# Designing a minibinder against a CBS domain-containing protein

The target is a CBS domain-containing protein from Chromatiales.

Target sequence: MNVEHILKNKNAGNYIAEANDSLADAIKTMAANRIGSLIVLKNGQPDGIVTERDVMYAAAEHSNKMFALKVAEVMSSHLITCNLESTLDHAMEMMINNETEHRIRHLPVVDNEGQFAGIISMSDVVSALLTKTEFENKLLMNYIKNWPDAEA

Starting binder sequence: DDKDKDEVRLNMRILKVLLRRFRRALRQLRKLKKKFKKRKDRSEDERRRFERKVQRINRRIKRLKKEIVDLLDRDDDDDDRDDRDDKEDD

This is the structural model for those sequences.
């Protein structure tokens, strides 16, 4: 019913950078994994997000000097997270009603101490809601088909 | 803050519409479950009537899931796809 239930041992490393990483390393990670953004961690906590657009702005401002910049110097600190205890409906609303300028495809999840616990996607949330609904509907169909012998 | 905001806002509007319809369909199933539990007509015809309604809504939910996932995959593919885009060229 909540985010913890659908959080998996996903390959979250494909979506993560460290605040002290060079921008060059972040670019390599984006290119190698064919993704347009990375969640930036600092001391195990979500600290920001860096995007291809941020890379383009850094290139325009710094030219080849951009490669020596730290990810923390170019990232956006406007990052939305949810807790392990968040409901799937709440997580979905956070992704829909995103107040940031970035498209949220992956929502970082934190524990009660603010430590990074994983990443969920809209596809994860939708799939979990559909699976839960399909399971509940199978129970409803069985109840309908087998009534009154199941309850009466 | 940049000039691509209009495209992102359009995709988000479409996604919001699809997600609202998905949640509405889920609410409809919950209402049908309550109606079935409270039904006074216990005939086999009434039971089949509820069964058909549930199946109809489930088909709608499946279509909505496909549309939502396709929209989300299209955005992911636009961000990180390059050489697999030619699979429809042959």
């Amino acid at each position: 019913m909540n985010v913890e239930h659908i959080l998996k041992n996903k390959n979250a490393g494909n979506y993560i950078a460290e605040a002290n990483d060079s921008l060059a390393d972040a670019i390599k990670t984006m290119a190698a994994n064919r993704i347009g953004s990375l969640i930036v961690l600092k001391n195990g906590q979500p600290d920001g997000i860096v995007t291809e657009r941020d890379v383009m702005y850094a290139a325009a401002e710094h030219s080849n000097k951009m490669f020596a910049l730290k990810v923390a110097e170019v990232m956006s600190s406007h990052l939305i997270t949810c807790n392990l205890e968040s409901t799937l409906d709440h997580a979905m609303e956070m992704m829909i009603n995103n107040e940031t300028e970035h498209r949220i495809r992956h929502l970082p999840v934190v524990d009660n101490e603010g430590q990074f616990a994983g990443i969920i996607s809209m596809s994860d949330v939708v799939s979990a809601l559909l699976t839960k609904t399909e399971f509940e509907n199978k129970l409803l169909m069985n109840y309908i088909k087998n009534w009154p012998d199941a309850e009466a | 803050d940049d000039k691509d905001k209009d495209e992102v806002r359009l995709n988000m509007r479409i996604l919001k519409v699809l997600l609202r319809r998905f949640r509405r369909a889920l609410r409809q199933l919950r209402k049908l479950k309550k109606k079935f539990k409270k039904r006074k007509d216990r005939s086999e015809d009434e039971r089949r009537r509820f069964e058909r309604k549930v199946q109809r809504i489930n088909r709608r939910i499946k279509r909505l899931k496909k549309e939502i996932v396709d929209l989300l995959d299209r955005d992911d593919d636009d961000d990180d796809r390059d050489d697999r885009d030619d699979k429809e060229d042959d």

All structures and changes in binding described here are computed predictions, and none has been confirmed by measurement.

## The two ends of the binder

Trial 1 sets the D75E and D80E variant against the starting design, and its predicted binding is indistinguishable. Both positions lie in the binder's acidic tail. Asp75 forms a salt bridge with the target's Arg103 and a backbone hydrogen bond to its Arg105, and Glu75 does the same. Asp80 only grazes the target's Arg34, while Glu80 has no lasting contact. Each mutation lengthens a side chain without altering its charge, which the loop appears to accommodate. The starting sequence remains the working design.

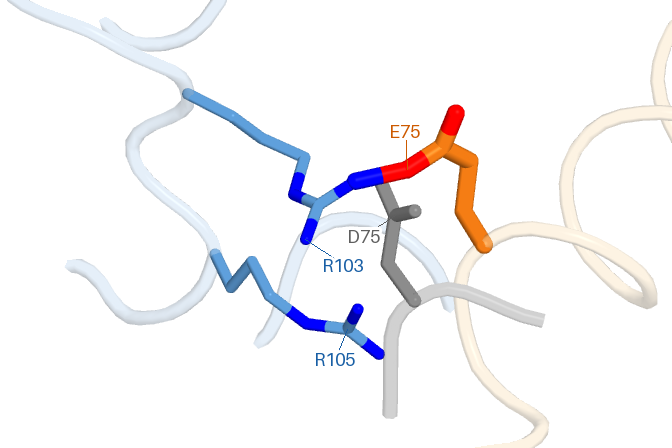
D75E beside the target's Arg103 and Arg105, with the old side chain in gray, the new one in orange and target residues in blue. Only one of the repeated predictions is pictured each time, with dashes for its possible hydrogen bonds; the description keeps to bonds found in a majority of the models.

When trial 2 introduces D2Q into the working design, predicted binding holds steady. Position 2, at the start of helix 1, makes no regular contact as either Asp or Gln. The modelled pose does move, parting the binder's Arg47 from the target's Lys145 and the binder's Asp76 from the target's Arg105. That these losses carry no evident cost suggests that some modelled contacts, even salt bridges, are dispensable. Asp2 stays.

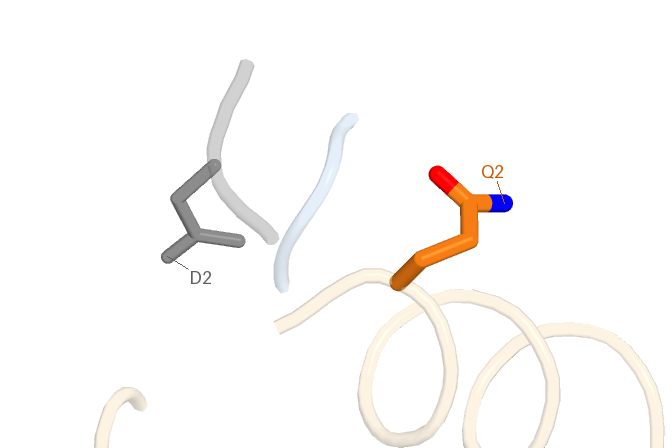
D2Q, with the old binder laid onto the new pose and no target residue near enough to draw.

## The helical face and the tail

Trial 3 examines M12W and E51A together, and they enhance predicted binding. In helix 1, Met12 rests against the target's Ile96, whereas Trp12 lies against its Arg103. A broad indole ring is a good partner for an arginine, offering a surface for both the aliphatic stem and the charged tip. In helix 2, Ala51 keeps the contact that Glu51 makes with the target's Met141, without placing a carboxylate beside that nonpolar side chain.

The binder also settles differently. Its Phe22 reaches the target's Val126, its Arg23 adds a salt bridge to Asp89, and its Lys33 hydrogen-bonds to Asn137. It gives up the packing against the target's Lys145 and Trp147 supplied by Arg47 and Arg42, along with the backbone hydrogen bond from Asp75. Neither mutation is tested alone, so the credit belongs to the pair, and both enter the working design.

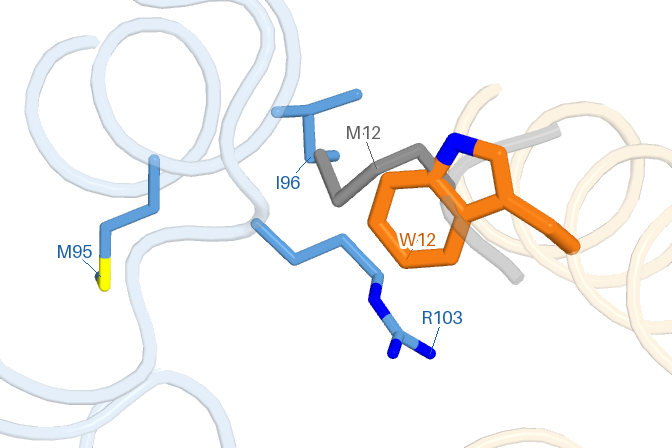
M12W among the target's Met95, Ile96 and Arg103.

In trial 4, binding after F22I is predicted to be weaker. Phe22, in the middle of helix 1, sits against the target's Val126 and Leu129. Isoleucine is also hydrophobic, but it is shorter and branches close to the backbone, so it may fail to cover the same patch. This explanation is tentative, because the variant yields no reliable pose from which to read new contacts. Phe22 is retained.

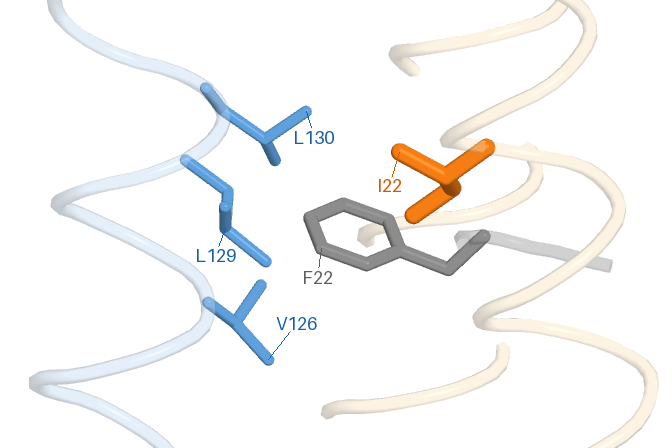
F22I near the target's Val126, Leu129 and Leu130.

Trial 5 makes L29V, and the computed verdict is no difference. Leu29, farther along helix 1, only brushes the target's Thr133 and Asn137, and Val29 does likewise. With so little packing at stake, a smaller side chain probably has little to lose. The working design keeps Leu29.

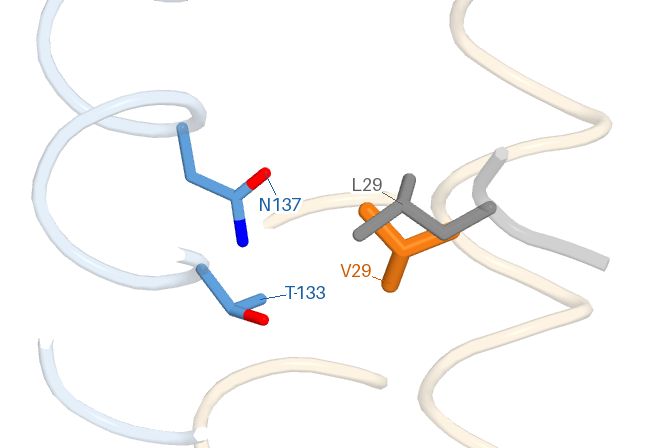
L29V beside the target's Thr133 and Asn137.

Trial 6 compares the D83N variant with the working design, and their predicted binding cannot be told apart. The mutation removes a negative charge from the tail while preserving side-chain size. Although the pose shifts, neither Asp83 nor Asn83 holds on to the target, so this charge seems to contribute little. The mutation is not carried forward.

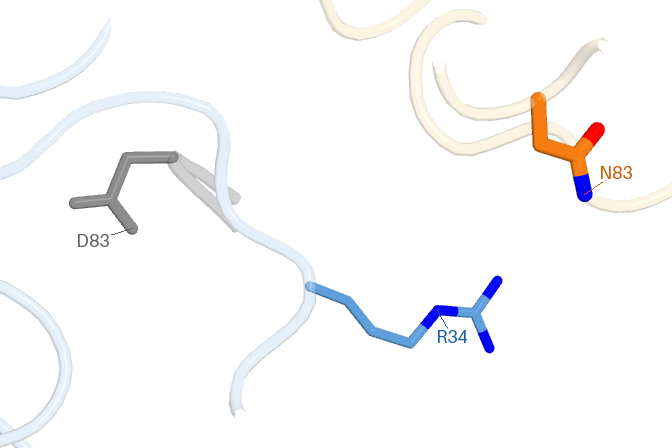
D83N near the target's Arg34, with the old binder superimposed on the new pose.

## Around the target's Met92 and Met122

When trial 7 brings L19F and R23E into helix 1, predicted binding declines. Leu19 nestles against the target's Met92, Ile96 and Met122, and Phe19 keeps those partners while adding Val126. Arg23 forms salt bridges with the target's Asp89 and Glu93 and leans on Met92. Glu23 loses those bridges and makes only glancing contact with Asp89 and Met92.

Putting a negative charge opposite an acidic patch is a plausible cause of the decline. However, the larger ring at position 19 could also crowd its site, and this trial cannot separate the two effects. Both mutations are set aside.

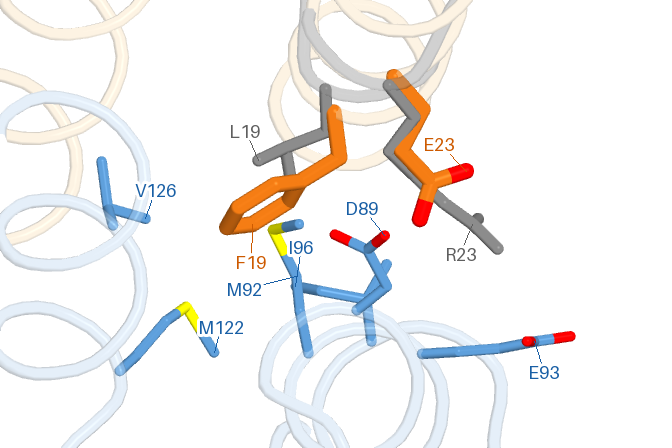
L19F and R23E facing the target's Asp89, Met92, Glu93, Ile96, Met122 and Val126.

Trial 8 examines L72D, which greatly enhances predicted binding. Leu72, at the end of helix 2, packs against the target's Met122. Asp72 trades that contact for a polar network: a salt bridge and a backbone hydrogen bond with the target's Arg105, plus hydrogen bonds to both the side chain and the backbone of its Ser123. As the pose adjusts, the binder's Val69 also comes to rest on Ser123.

The likely reason for the gain is that this spot offers a positive charge and hydrogen-bond donors close together. A short carboxylate can satisfy them, while a leucine side chain cannot. A hydrophobic contact is therefore not always the best use of a position. Asp72 joins the working design.

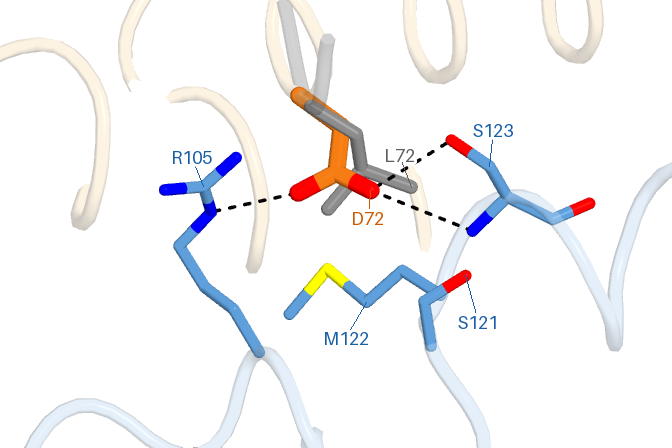
L72D by the target's Arg105, Ser121, Met122 and Ser123, with the old binder laid onto the new pose.

## Binder positions 29 and 79

In trial 9, binding after L29S is expected to be the same. Like the leucine it replaces, Ser29 hardly meets the target's Thr133 and Asn137. Leucine, valine and now a small polar residue all perform alike, which suggests that the interface asks little of this side chain. Leu29 remains.

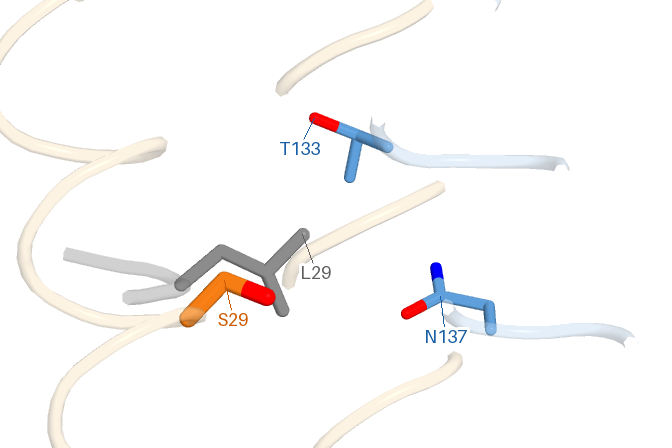
L29S next to the target's Thr133 and Asn137.

Trial 10 makes D79M, and the prediction is no difference. In the working design, the tail residue Asp79 has no stable partner on the target. Met79 packs against the target's Ser37, Ile39, His106 and Ile119 and forms a backbone hydrogen bond to Ser37. Elsewhere, the binder's Leu15 gains contact with the target's Arg105. These contacts do not explain the unchanged outcome, though the cost of pinning down a flexible tail might offset them. The mutation is not adopted.

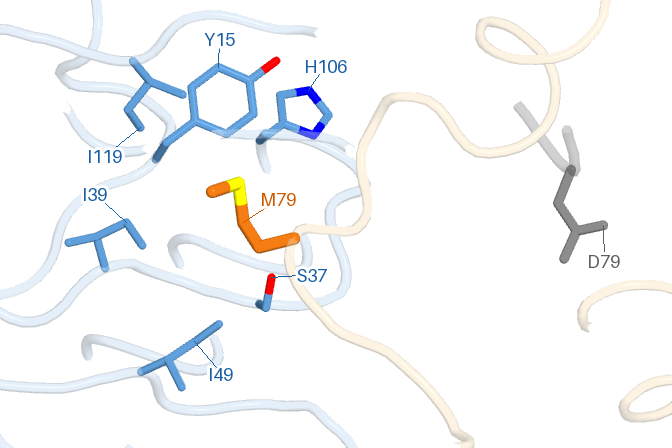
D79M among the target's Tyr15, Ser37, Ile39, Ile49, His106 and Ile119, with the old binder overlaid on the new pose.

Trial 11 sets the D79N variant against the working design, and predicted binding is indistinguishable. Where Asp79 has no consistent contact, Asn79 just skims the target's Arg34. Since both methionine and asparagine replace it without consequence, the charge here appears unnecessary. The working design is unchanged.

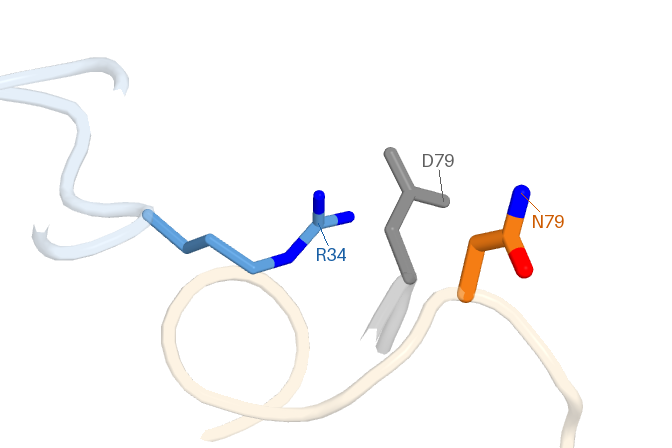
D79N near the target's Arg34.

## The patch at the target's Asp89 and Glu93

When trial 12 introduces R23Y, predicted binding improves. Arg23 forms salt bridges with the target's Asp89 and Glu93 and packs against Met92, Glu93 and Ile96. Tyr23 hydrogen-bonds to the same acidic residues, keeps the packing and extends it to Asp89. Farther away, the binder's Asn58 gains a hydrogen bond to the target's Glu134, while its Arg30 comes close to the like charge of the target's Lys132.

This patch mixes acidic and nonpolar groups, and tyrosine probably suits both, with a hydroxyl for the carboxylates and a rigid ring for the hydrophobic surface. Read alongside trial 7, the result suggests that position 23 benefits from a hydrogen-bond donor and need not be positively charged. Tyr23 is carried forward.

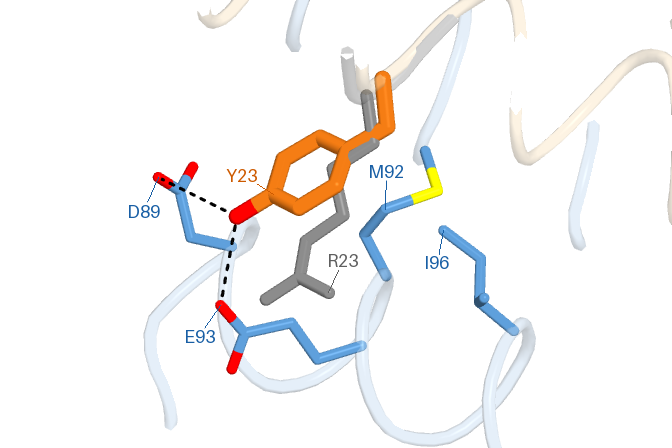
R23Y against the target's Asp89, Met92, Glu93 and Ile96.

## The rim of the interface

Trial 13 examines V8L, and predicted binding is unaffected. Val8, early in helix 1, is only marginally in touch with the target's Arg103, and Leu8 makes no persistent contact. The extra bulk apparently finds no surface to cover, and Val8 stays.

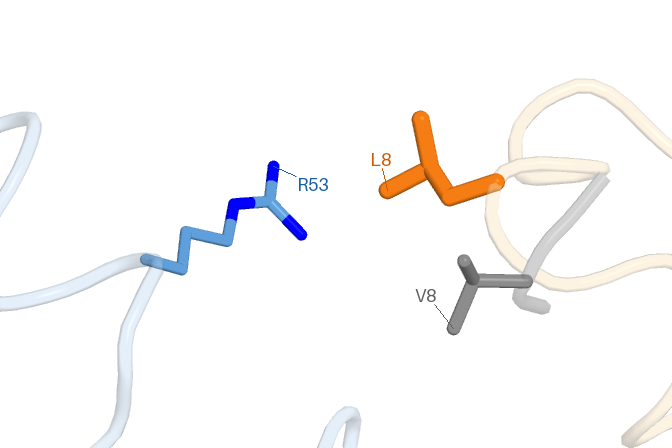
V8L near the target's Arg53, with the old binder laid onto the new pose.

In trial 14, computed binding after K87R is the same. The mutation swaps one basic residue for another near the tip of the tail, where neither engages the target. No interaction is made or broken, and Lys87 is kept.

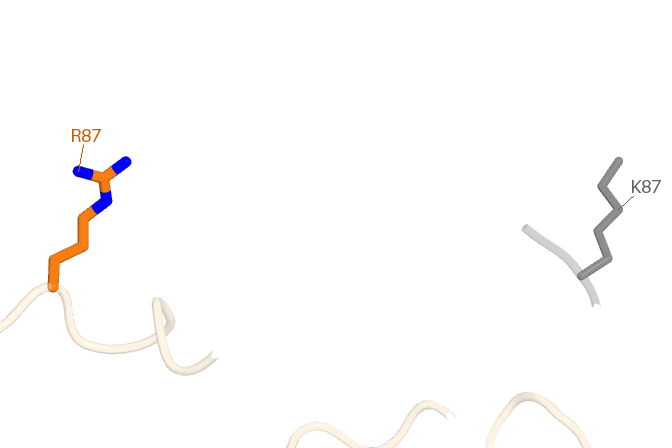
K87R, with the old binder superimposed on the new pose and no target residue close enough to show.

Trial 15 combines K37Y and D79E, and the predicted result is no difference. Lys37, late in helix 1, grazes the target's Leu140, whereas Tyr37 packs against Leu140 and Tyr143. The binder's Phe36 picks up those same partners, and its Val54 gains Leu140 while losing Asn137. In the tail, Asp79 and Glu79 each make only slight contact with the target's Arg34. The added packing looks chemically reasonable, so the contacts leave the lack of benefit unexplained. Neither mutation is kept.

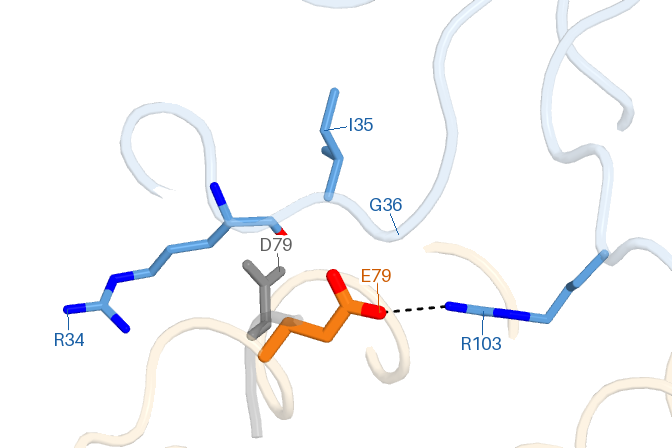
D79E beside the target's Arg34, Ile35, Gly36 and Arg103.

## The whole interface

The best design overall carries M12W, R23Y, E51A and L72D. It is predicted to bind far better than the starting design, and its interface is modelled with confidence.

Final binder sequence: DDKDKDEVRLNWRILKVLLRRFYRALRQLRKLKKKFKKRKDRSEDERRRFARKVQRINRRIKRLKKEIVDLDDRDDDDDDRDDRDDKEDD

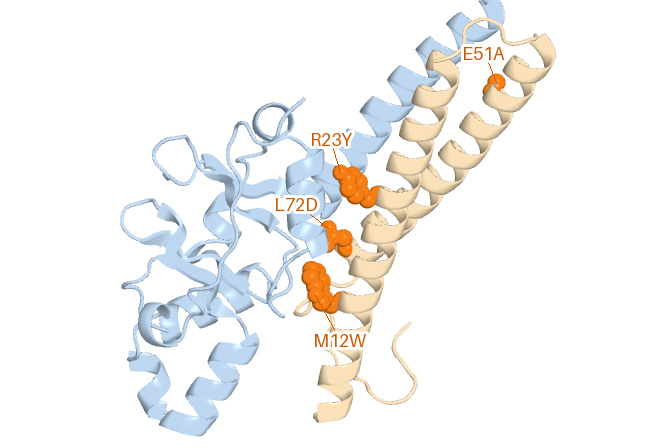
The final complex, with the target in pale blue, the binder in pale orange and the side chains that differ from the start as orange spheres.

The predictions favor a binder that covers the target's nonpolar surface and matches the polar groups beside it. At the center, the binder's Leu19 lies against the target's Met92, Met95, Ile96 and Met122, while an aromatic ring at position 22 covers Met92, Val126 and Leu129. A short acidic side chain at binder position 72, meeting the target's Arg105 and Ser123, brings the largest predicted gain. Position 23 favors a ring that can also donate a hydrogen bond to the target's Asp89 and Glu93. A large aromatic at 12, against the target's Arg103, and a small nonpolar residue at 51, against its Met141, are supported as a pair.

The predictions argue against replacing Phe22 with isoleucine, and against combining an acid at 23 with phenylalanine at 19. The substitutions tried at binder positions 2, 8, 29 and 37 and along the tail offer no predicted advantage, even where they add contacts.